Interviewer: How does an antibody grip an exposed strand edge, with greasy side chains along it and charges on either side? The target is a penicillin-binding protein from Enterobacterales, possibly just one domain.

Target: MDIKISIADTCFEHLSATEYDAYVAELGARVKEVYPESSLLIVHDGDETTFTAEGFHDNEEVRIVLHELQQDVLQHGHWRS

Starting antibody, numbered sequentially along each chain: VH: QVQLVQSGAEVKKPGSSVKVSCKASGGTSSANGISWVRQAPGQGLEWMGWIIPMDGKANYAQKFQGRVIITADESSNTAYMELNSLKSEDTAVYYCAKADNNLFILLPSGAQLSFAIWGQGTMVTVSS VL: DIVLTQTPLSLPVSLGDQASISCRSSQSVVHSNGTNALHWYLQKPGQSPKLLIYKASNRYSGVPDRFSGSGSGTDFTLKISRVEAEDLGVYFCSQSFTISSVTFGAGTKLELK

Backbone model:
């Protein structure tokens, strides 16, 4: 069960390096809470935020959950404190 | 427990190539990068490059750019290092190594590149 | 490339001594969030290296508490409070400040007097 989250480079334009590190750490922790047996890779190497899920019963459902988690962490995460 | 098991020792002639395999077993993560590090007899450690099997992209140390090809087969949990145009100074033990985690955040910072898990090493001898 | 200079290159000790090994980096390896990309390994004769300390000061799982790491930026120290026979071998520091370049110090051989 593999998860890859590619975070858009433009997400960094509004974050300090410290804020970005805290954001991705929180996102990773939240994803591992929902999918504890998954292999999780988080990168930032493109124009758009994308989600890849493979080896799950319903990969599309996982991608939808990942999108929701990413939005919630970005908008409401503890890293903003 | 994750283990890295490497292919056996090789004796090669100058000018030839060698391909060393590194198979991960025991609850592996394809998200973690696999690095290749070599050690000439009586010498220190020299990082050659790495690959993230899930991503399939390799990064090479500048010294080895153009001579080394690092690949991975995610389905078999195996990484490969191929070194071309061998010279006697390439005689060394070749190790694969990786971090010990199921979460890998690839940042420009390499702070997560602490090699907790090492293969047993593969001796490559280059002699005429 | 970032050059790591270890001192001493050879450190003769008696069992029970305190040992101290220095690693100096040619450039800072601390990130803006305070994380030091500096790690310590022990290689015993005939064995693969083993991780001791990661990110300057964190002991890896199973590493005895007689090992400690300290320092930040360019100057780092590994200390062994009471050397045991199993601690003999070659100690390497390593930096991974970027994902594109990893380097190692030349090593410090910890050996009996």
């Amino acid at each position: 069960m593999d998860i890859k989250i590619s975070i858009a480079d433009t997400c960094f334009e509004h974050l300090s390096a410290t804020e970005y590190d805290a954001y991705v750490a929180e996102l990773g922790a939240r994803v591992k809470e929902v999918y504890p047996e998954s292999s999780l890779l988080i990168v930032h190497d493109g124009d758009e935020t994308t989600f890849t899920a493979e080896g799950f019963h319903d990969n599309e459902e996982v991608r939808i959950v990942l999108h929701e988690l990413q939005q919630d962490v970005l908008q409401h995460g503890h890293w903003r404190s | 427990q994750v283990q890295l098991v490497q292919s056996g020792a090789e004796v090669k002639k100058p000018g030839s190539s060698v391909k060393v395999s590194c198979k991960a077993s025991g609850g592996t993560s394809s998200a973690n990068g696999i690095s290749w590090v070599r050690q000439a007899p009586g010498q220190g450690l020299e990082w050659m490059g790495w690959i993230i099997p899930m991503d399939g992209k390799a990064n090479y140390a500048q010294k080895f750019q153009g001579r080394v090809i690092i690949t991975a087969d995610e389905s078999s949990n195996t990484a490969y290092m191929e070194l071309n145009s061998l010279k006697s100074e390439d005689t060394a033990v070749y190790y694969c190594a990786k971090a010990d985690n199921n979460l890998f955040i690839l940042l420009p910072s390499g702070a997560q590149l602490s090699f907790a898990i090492w293969g047993q090493g593969t001796m490559v001898t280059v002699s005429s | 490339d970032i050059v790591l200079t270890q001192t001493p290159l050879s450190l003769p000790v008696s069992l029970g001594d305190q040992a101290s090994i220095s690693c100096r980096s040619s450039q800072s390896v601390v990130h803006s969030n305070g994380t030091n990309a500096l790690h310590w390994y022990l290689q015993k004769p005939g064995q693969s290296p083993k991780l001791l300390i990661y990110k300057a000061s964190n002991r890896y799982s199973g590493v005895p508490d007689r090992f400690s790491g300290s320092g930040s930026g360019t100057d780092f120290t590994l200390k062994i409070s009471r050397v045991e026979a199993e601690d003999l071998g070659v100690y390497f520091c390593s930096q991974s400040f970027t994902i594109s370049s990893v380097t190692f110090g030349a090593g410090t051989k910890l050996e009996l007097k």

Designer: It begins by pairing backbones. Heavy-chain Asn102, Phe104 and Leu106 in CDR-H3 hydrogen-bond along the target strand at Leu40 and Ile42, while CDR-H1 and CDR-H2 cover target Leu41. All structures and binding outcomes here are predictions from modeled complexes, not measurements.

Interviewer: Does heavy-chain D55Y/L103I/L106E/L107V make it stickier?

Designer: No, it is predicted to be far less sticky, with no reliable pose. The swaps remove Asp55's salt bridge to target Lys4 and put a charge where Leu106 meets target Val43; either could hurt.

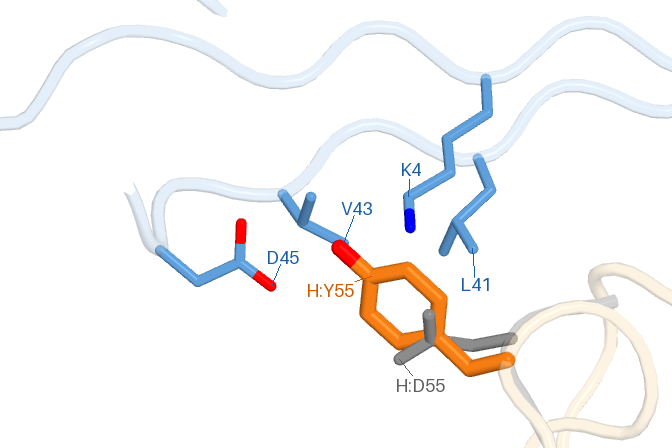
Heavy-chain D55Y overlaid on the parent's pose near target Lys4 and Asp45, with old side chain gray, new orange and target residues blue. Dashes in these pictures mark polar contacts in a single prediction; the discussion ignores those that don't recur across predictions.

Interviewer: How does heavy-chain M54V/F104Y/L106S/P108Y change binding?

Designer: It sharply erodes predicted binding, and docking becomes uncertain. Met54 and Phe104 cover target Leu41 in the parent, and Leu106 covers target Val43. Shorter or more polar replacements may shield that greasy patch poorly.

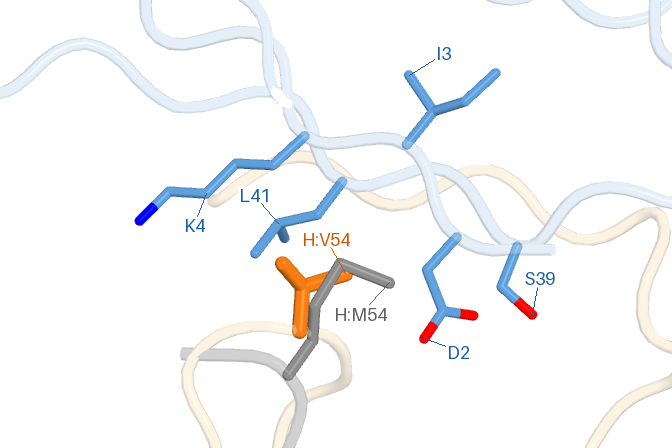
Heavy-chain M54V near target Asp2, Ser39 and Leu41.

Interviewer: Does heavy-chain D55N/L106R favour or disfavour binding?

Designer: The model strongly disfavours it and settles on no pose. Asn55 cannot form a salt bridge with target Lys4, and Arg106 brings charge to a nonpolar contact. Their effects are inseparable here.

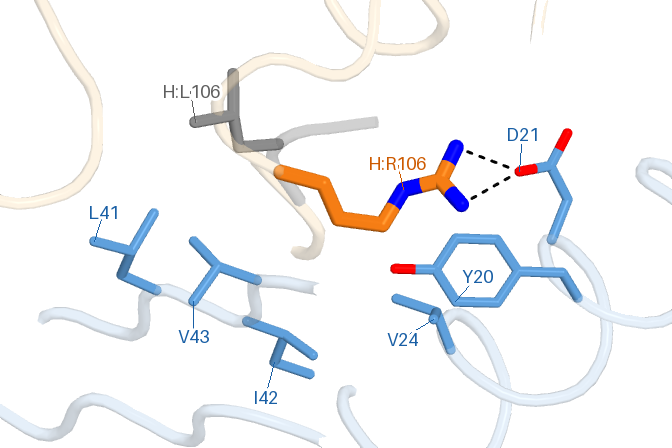
Heavy-chain L106R near target Leu41, Ile42 and Val43.

Interviewer: Is heavy-chain T28R/S29L/I52R/F104L stickier?

Designer: Far less sticky, by prediction, again without a trustworthy pose. Thr28 and Ser29 only graze target Ser39, but Ile52 and Phe104 rest on target Leu41, where an arginine and a lost ring plausibly fit badly.

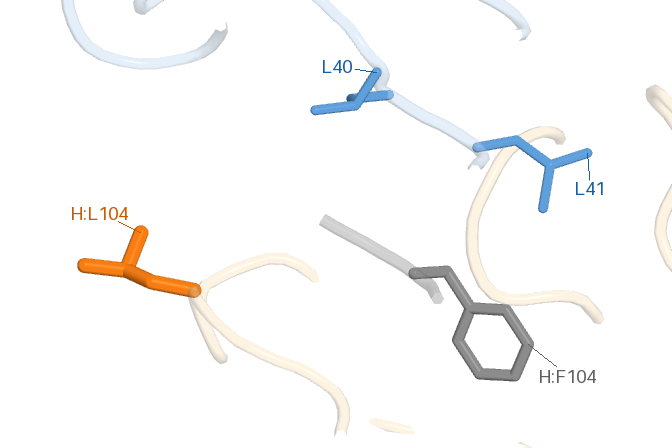
Heavy-chain F104L overlaid on the parent's pose beside target Leu40 and Leu41.

Interviewer: What does heavy-chain S30K/D55L do to binding?

Designer: It leaves predicted binding about as is, so the parent stays. Lys30 gives up serine's hydrogen bond to target Asp2. Leu55 trades the salt bridge, and a repulsion from target Asp45, for packing against target Lys4, Leu41 and Val43. Ile52 and Met54 lose some packing, so gains and losses may cancel.

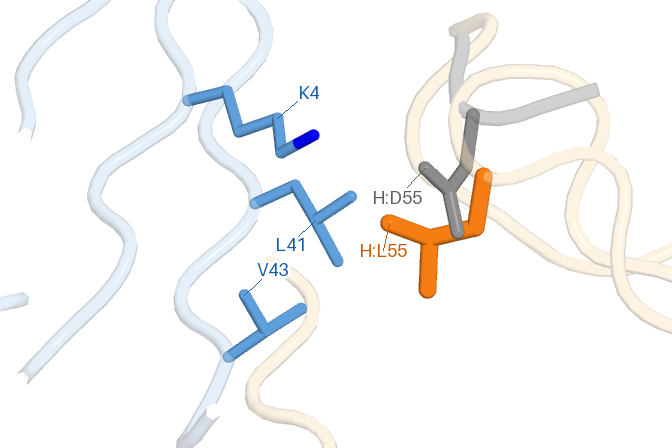
Heavy-chain D55L with target Lys4, Leu41 and Val43.

Interviewer: Is heavy-chain M54E with light-chain N33Y favourable?

Designer: It is predicted to be very unfavourable, with no dependable pose. Glu54 puts an acid where methionine touches target Asp2 and Leu41, while light-chain Tyr33 replaces a hydrogen-bond partner of target Asp21.

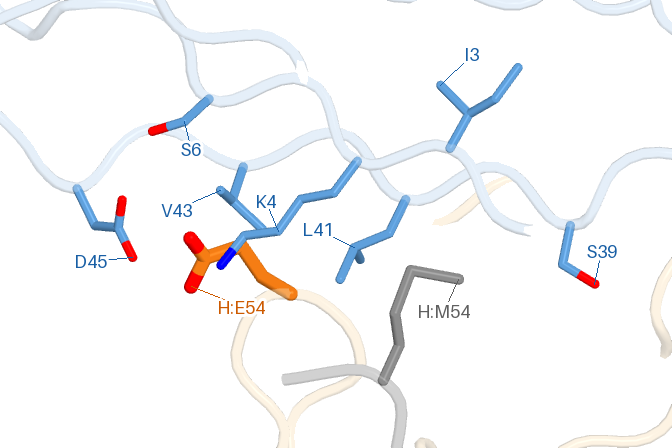
Heavy-chain M54E overlaid on the parent's pose near target Lys4, Ser39 and Leu41.

Interviewer: Does heavy-chain A31F/M54N add stickiness?

Designer: No, predicted stickiness falls steeply and the pose is unresolved. Ala31 nestles against target Ser39, Leu40 and Leu41, possibly leaving no room for a ring, and Asn54 offers less nonpolar surface than methionine.

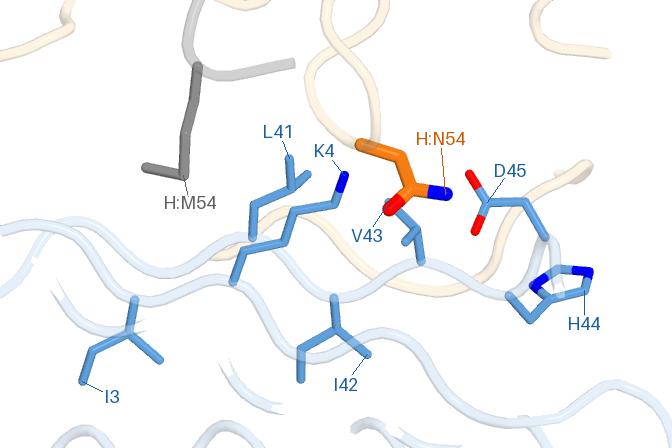
Heavy-chain M54N overlaid on the parent's pose near target Lys4 and Leu41.

Interviewer: How does heavy-chain N102D/L103V/L107S with light-chain V102I affect binding?

Designer: It greatly boosts predicted binding and becomes the parent. Heavy-chain Asp102 keeps the backbone bond to target Leu40 and adds a salt bridge to target Lys32. Val103 still touches that leucine, shifting from target Gly28 to Lys32. Ser107 preserves packing on target Tyr20 and adds a hydrogen bond to target Asp21.

Further along, heavy-chain Pro108 settles against target Phe12 and Ala17, and Ser109's backbone bonds to target Asp21. Light-chain Ile102 makes no lasting contact. The loop seems to grip the helix better, though no single swap can take credit.

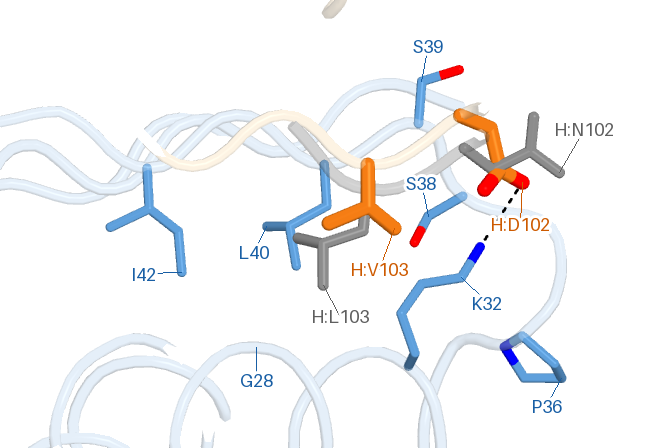
Heavy-chain N102D/L103V near target Gly28, Lys32 and Leu40.

Interviewer: Does heavy-chain F104L/S107R favour binding?

Designer: It strongly disfavours predicted binding. Leu104 keeps phenylalanine's contacts, and Arg107 even forms a salt bridge with target Asp21. But the new contacts of heavy-chain Pro108 and Ser109's backbone disappear, suggesting that a salt bridge cannot make up for an unseated loop.

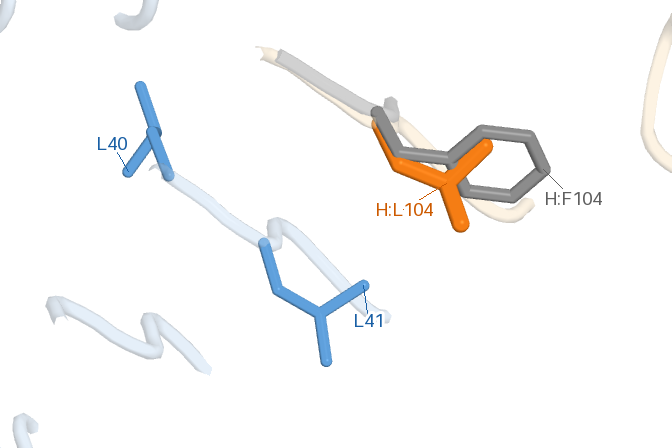
Heavy-chain F104L beside target Leu40 and Leu41.

Interviewer: Is heavy-chain S30F/F104M/L106I/G110N any stickier?

Designer: No, much less sticky in the model. Met104 and Ile106 preserve the strand pairing, and Asn110 merely brushes target Asp21. Phe30 loses the bond to target Asp2, and heavy-chain Ala31 slips off target Ser39 and Leu41, so CDR-H1 may be loosening.

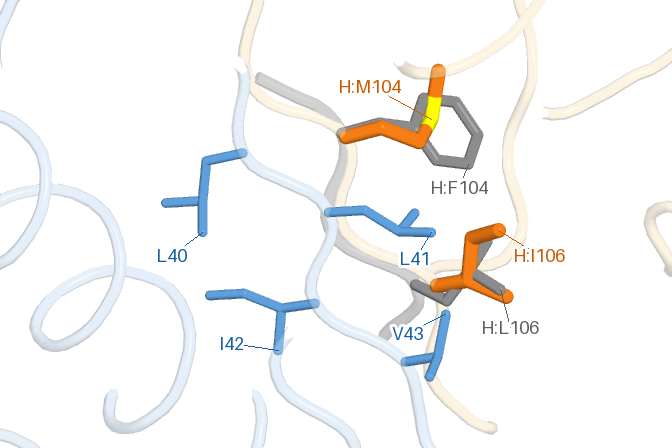
Heavy-chain F104M/L106I along target Leu40 through Val43.

Interviewer: How does heavy-chain S30K/S109A change things?

Designer: It boosts predicted binding and becomes the parent. Ala109 keeps the backbone bond to target Asp21 and packs against it, so serine's hydroxyl looks dispensable. Lys30 only skims target Asp2 and Ser39, and heavy-chain Met54 and Pro108 each shed some packing. The contacts don't clearly explain the gain.

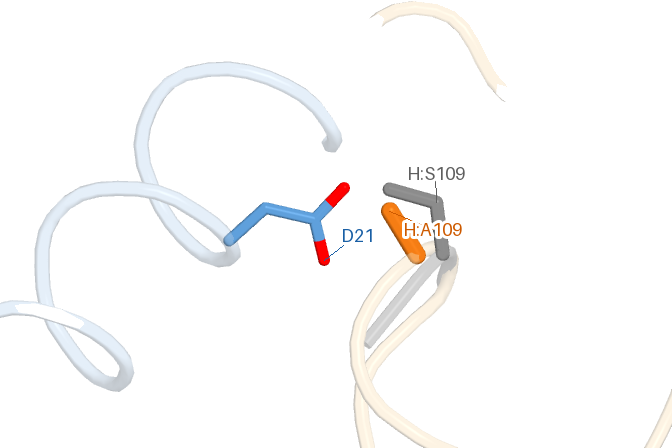
Heavy-chain S109A beside target Asp21.

Interviewer: Is heavy-chain I52V/S107R with light-chain H31L/F97I favourable?

Designer: It is heavily disfavoured in the prediction. Val52 still touches target Leu41, and neither swapped light-chain position holds a target contact. Arg107 lies against target Tyr20 and His44 without serine's bond to Asp21, and heavy-chain Pro108 and Ala109 lose helix contacts, perhaps displaced by its bulk.

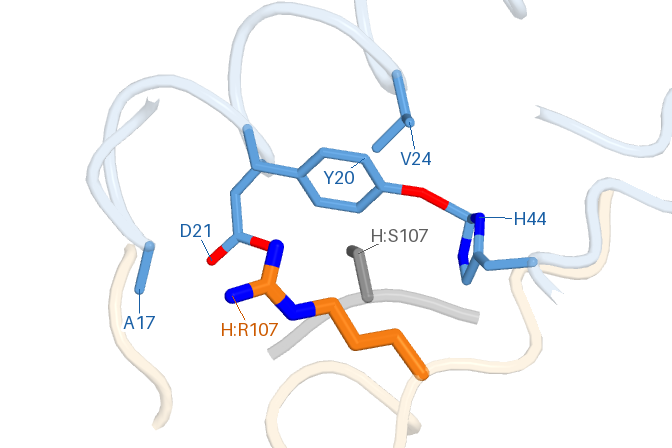
Heavy-chain S107R near target Tyr20, Asp21 and His44.

Interviewer: Does heavy-chain S107K/G110S make it stickier?

Designer: No, far less sticky as modeled. Lys107 touches target Tyr20 but forms no bond to Asp21, and Ser110 has no stable contact. The same helix contacts of heavy-chain Pro108 and Ala109 go, although light-chain Asn33 picks up target Asp21.

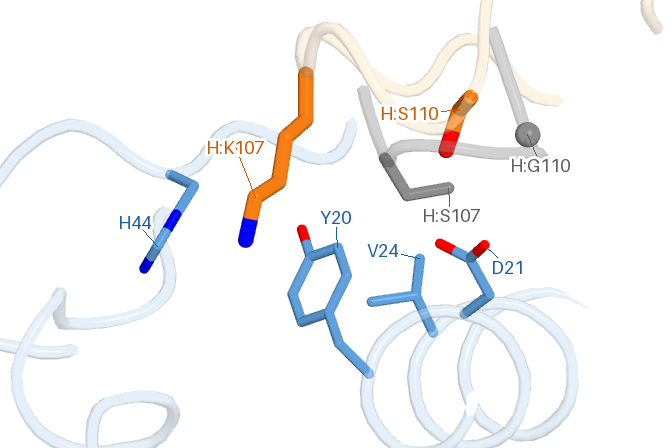
Heavy-chain S107K/G110S near target Tyr20 and Asp21.

Interviewer: What about heavy-chain A99L/D102N/S107R with light-chain H31L?

Designer: It severely erodes predicted binding. Asn102 keeps its backbone bond but forfeits the salt bridge to target Lys32. Arg107 pairs with target Asp21, yet heavy-chain Pro108 leaves target Ala17 and Ala109 loses its backbone bond. Neither new leucine engages the target.

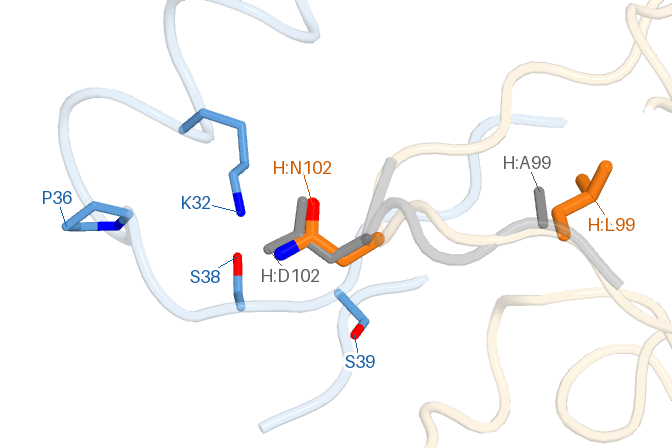
Heavy-chain A99L/D102N with target Lys32 and Ser39.

Interviewer: Does heavy-chain D55E/L106Y/S107L with light-chain I102V favour binding?

Designer: The prediction strongly disfavours it. Glu55 and Tyr106 retain their predecessors' contacts, and light-chain Val102 stays clear of the target, but Leu107 cannot hydrogen-bond to target Asp21. Heavy-chain Lys57, Asp102 and Pro108 lose target Asp45, Leu40 and Ala17 respectively, suggesting a broader shift.

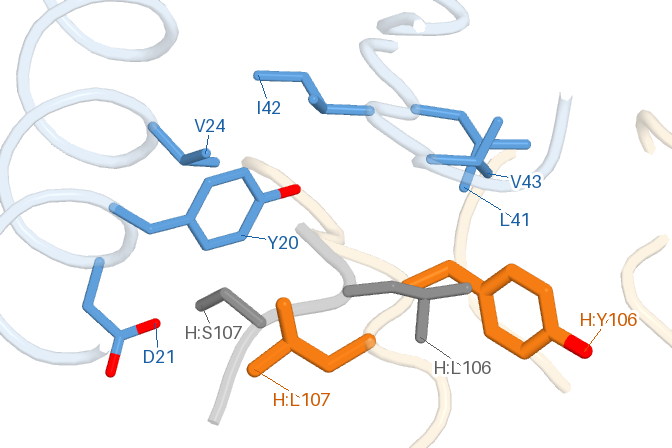
Heavy-chain L106Y/S107L near target Tyr20, Asp21 and Val43.

Interviewer: Is heavy-chain D55I/S107A stickier?

Designer: No, it is predicted to be far less sticky. Ile55 trades the salt bridge with target Lys4 for packing, and heavy-chain Lys57 loses target Asp45. Ala107 is small, yet heavy-chain Pro108 and Ala109 still lose helix contacts. That hints that serine's hydroxyl matters as well as its size, though no design changes it alone.

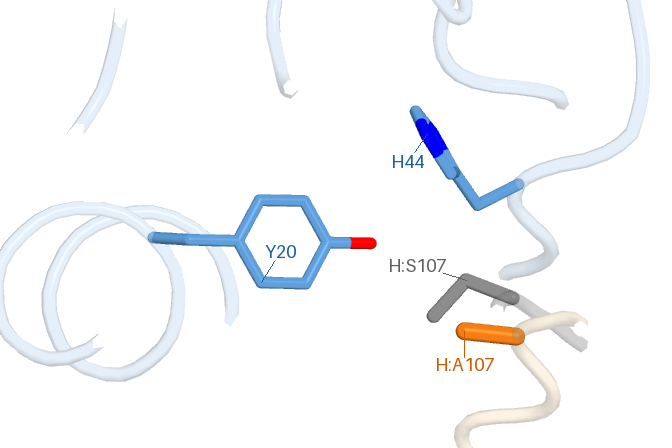
Heavy-chain S107A near target Tyr20 and His44, with the parent overlaid on the new pose.

Interviewer: Which design comes out best?

Designer: Heavy-chain S30K/N102D/L103V/L107S/S109A with light-chain V102I, predicted to bind far better than the start, with a confidently modeled interface.

Its sequence: VH: QVQLVQSGAEVKKPGSSVKVSCKASGGTSKANGISWVRQAPGQGLEWMGWIIPMDGKANYAQKFQGRVIITADESSNTAYMELNSLKSEDTAVYYCAKADNDVFILSPAGAQLSFAIWGQGTMVTVSS VL: DIVLTQTPLSLPVSLGDQASISCRSSQSVVHSNGTNALHWYLQKPGQSPKLLIYKASNRYSGVPDRFSGSGSGTDFTLKISRVEAEDLGVYFCSQSFTISSITFGAGTKLELK

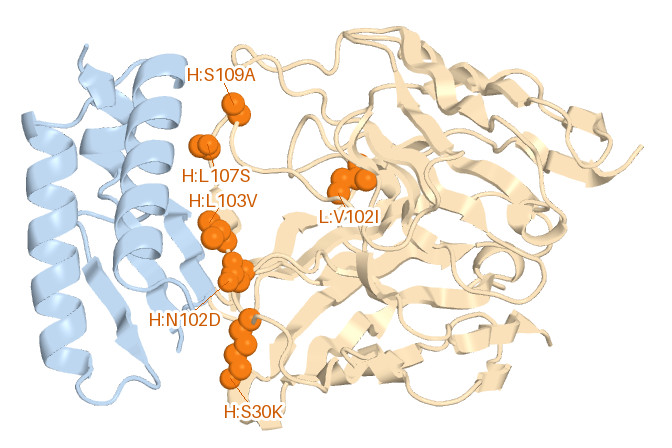
The whole final complex, target pale blue and antibody pale orange, with side chains that differ from the start as orange spheres.

Interviewer: So what does this target want?

Designer: The predictions favour heavy-chain 102, 104 and 106 pairing backbones with target Leu40 and Ile42. Nonpolar side chains surround that pairing: heavy-chain Ala31, Ile52, Met54 and Phe104 over target Leu41, Val103 on target Leu40, Ile105 on target Val24 and Ile42, and Leu106 on target Val43.

At the edges they favour complementary charge, with heavy-chain Asp102 facing target Lys32 and Lys57 facing target Asp45. Heavy-chain Asp55 pairs with target Lys4, though leucine is tolerated there in one design. Against the helix, they favour a compact heavy-chain Ser107, Pro108 and Ala109, with serine's hydroxyl and alanine's backbone holding target Asp21.

Since the swaps come in groups, the cautions are inferences: avoid polar or charged side chains at heavy-chain 54 and 106, and avoid replacing Ser107, even with an arginine that can reach target Asp21.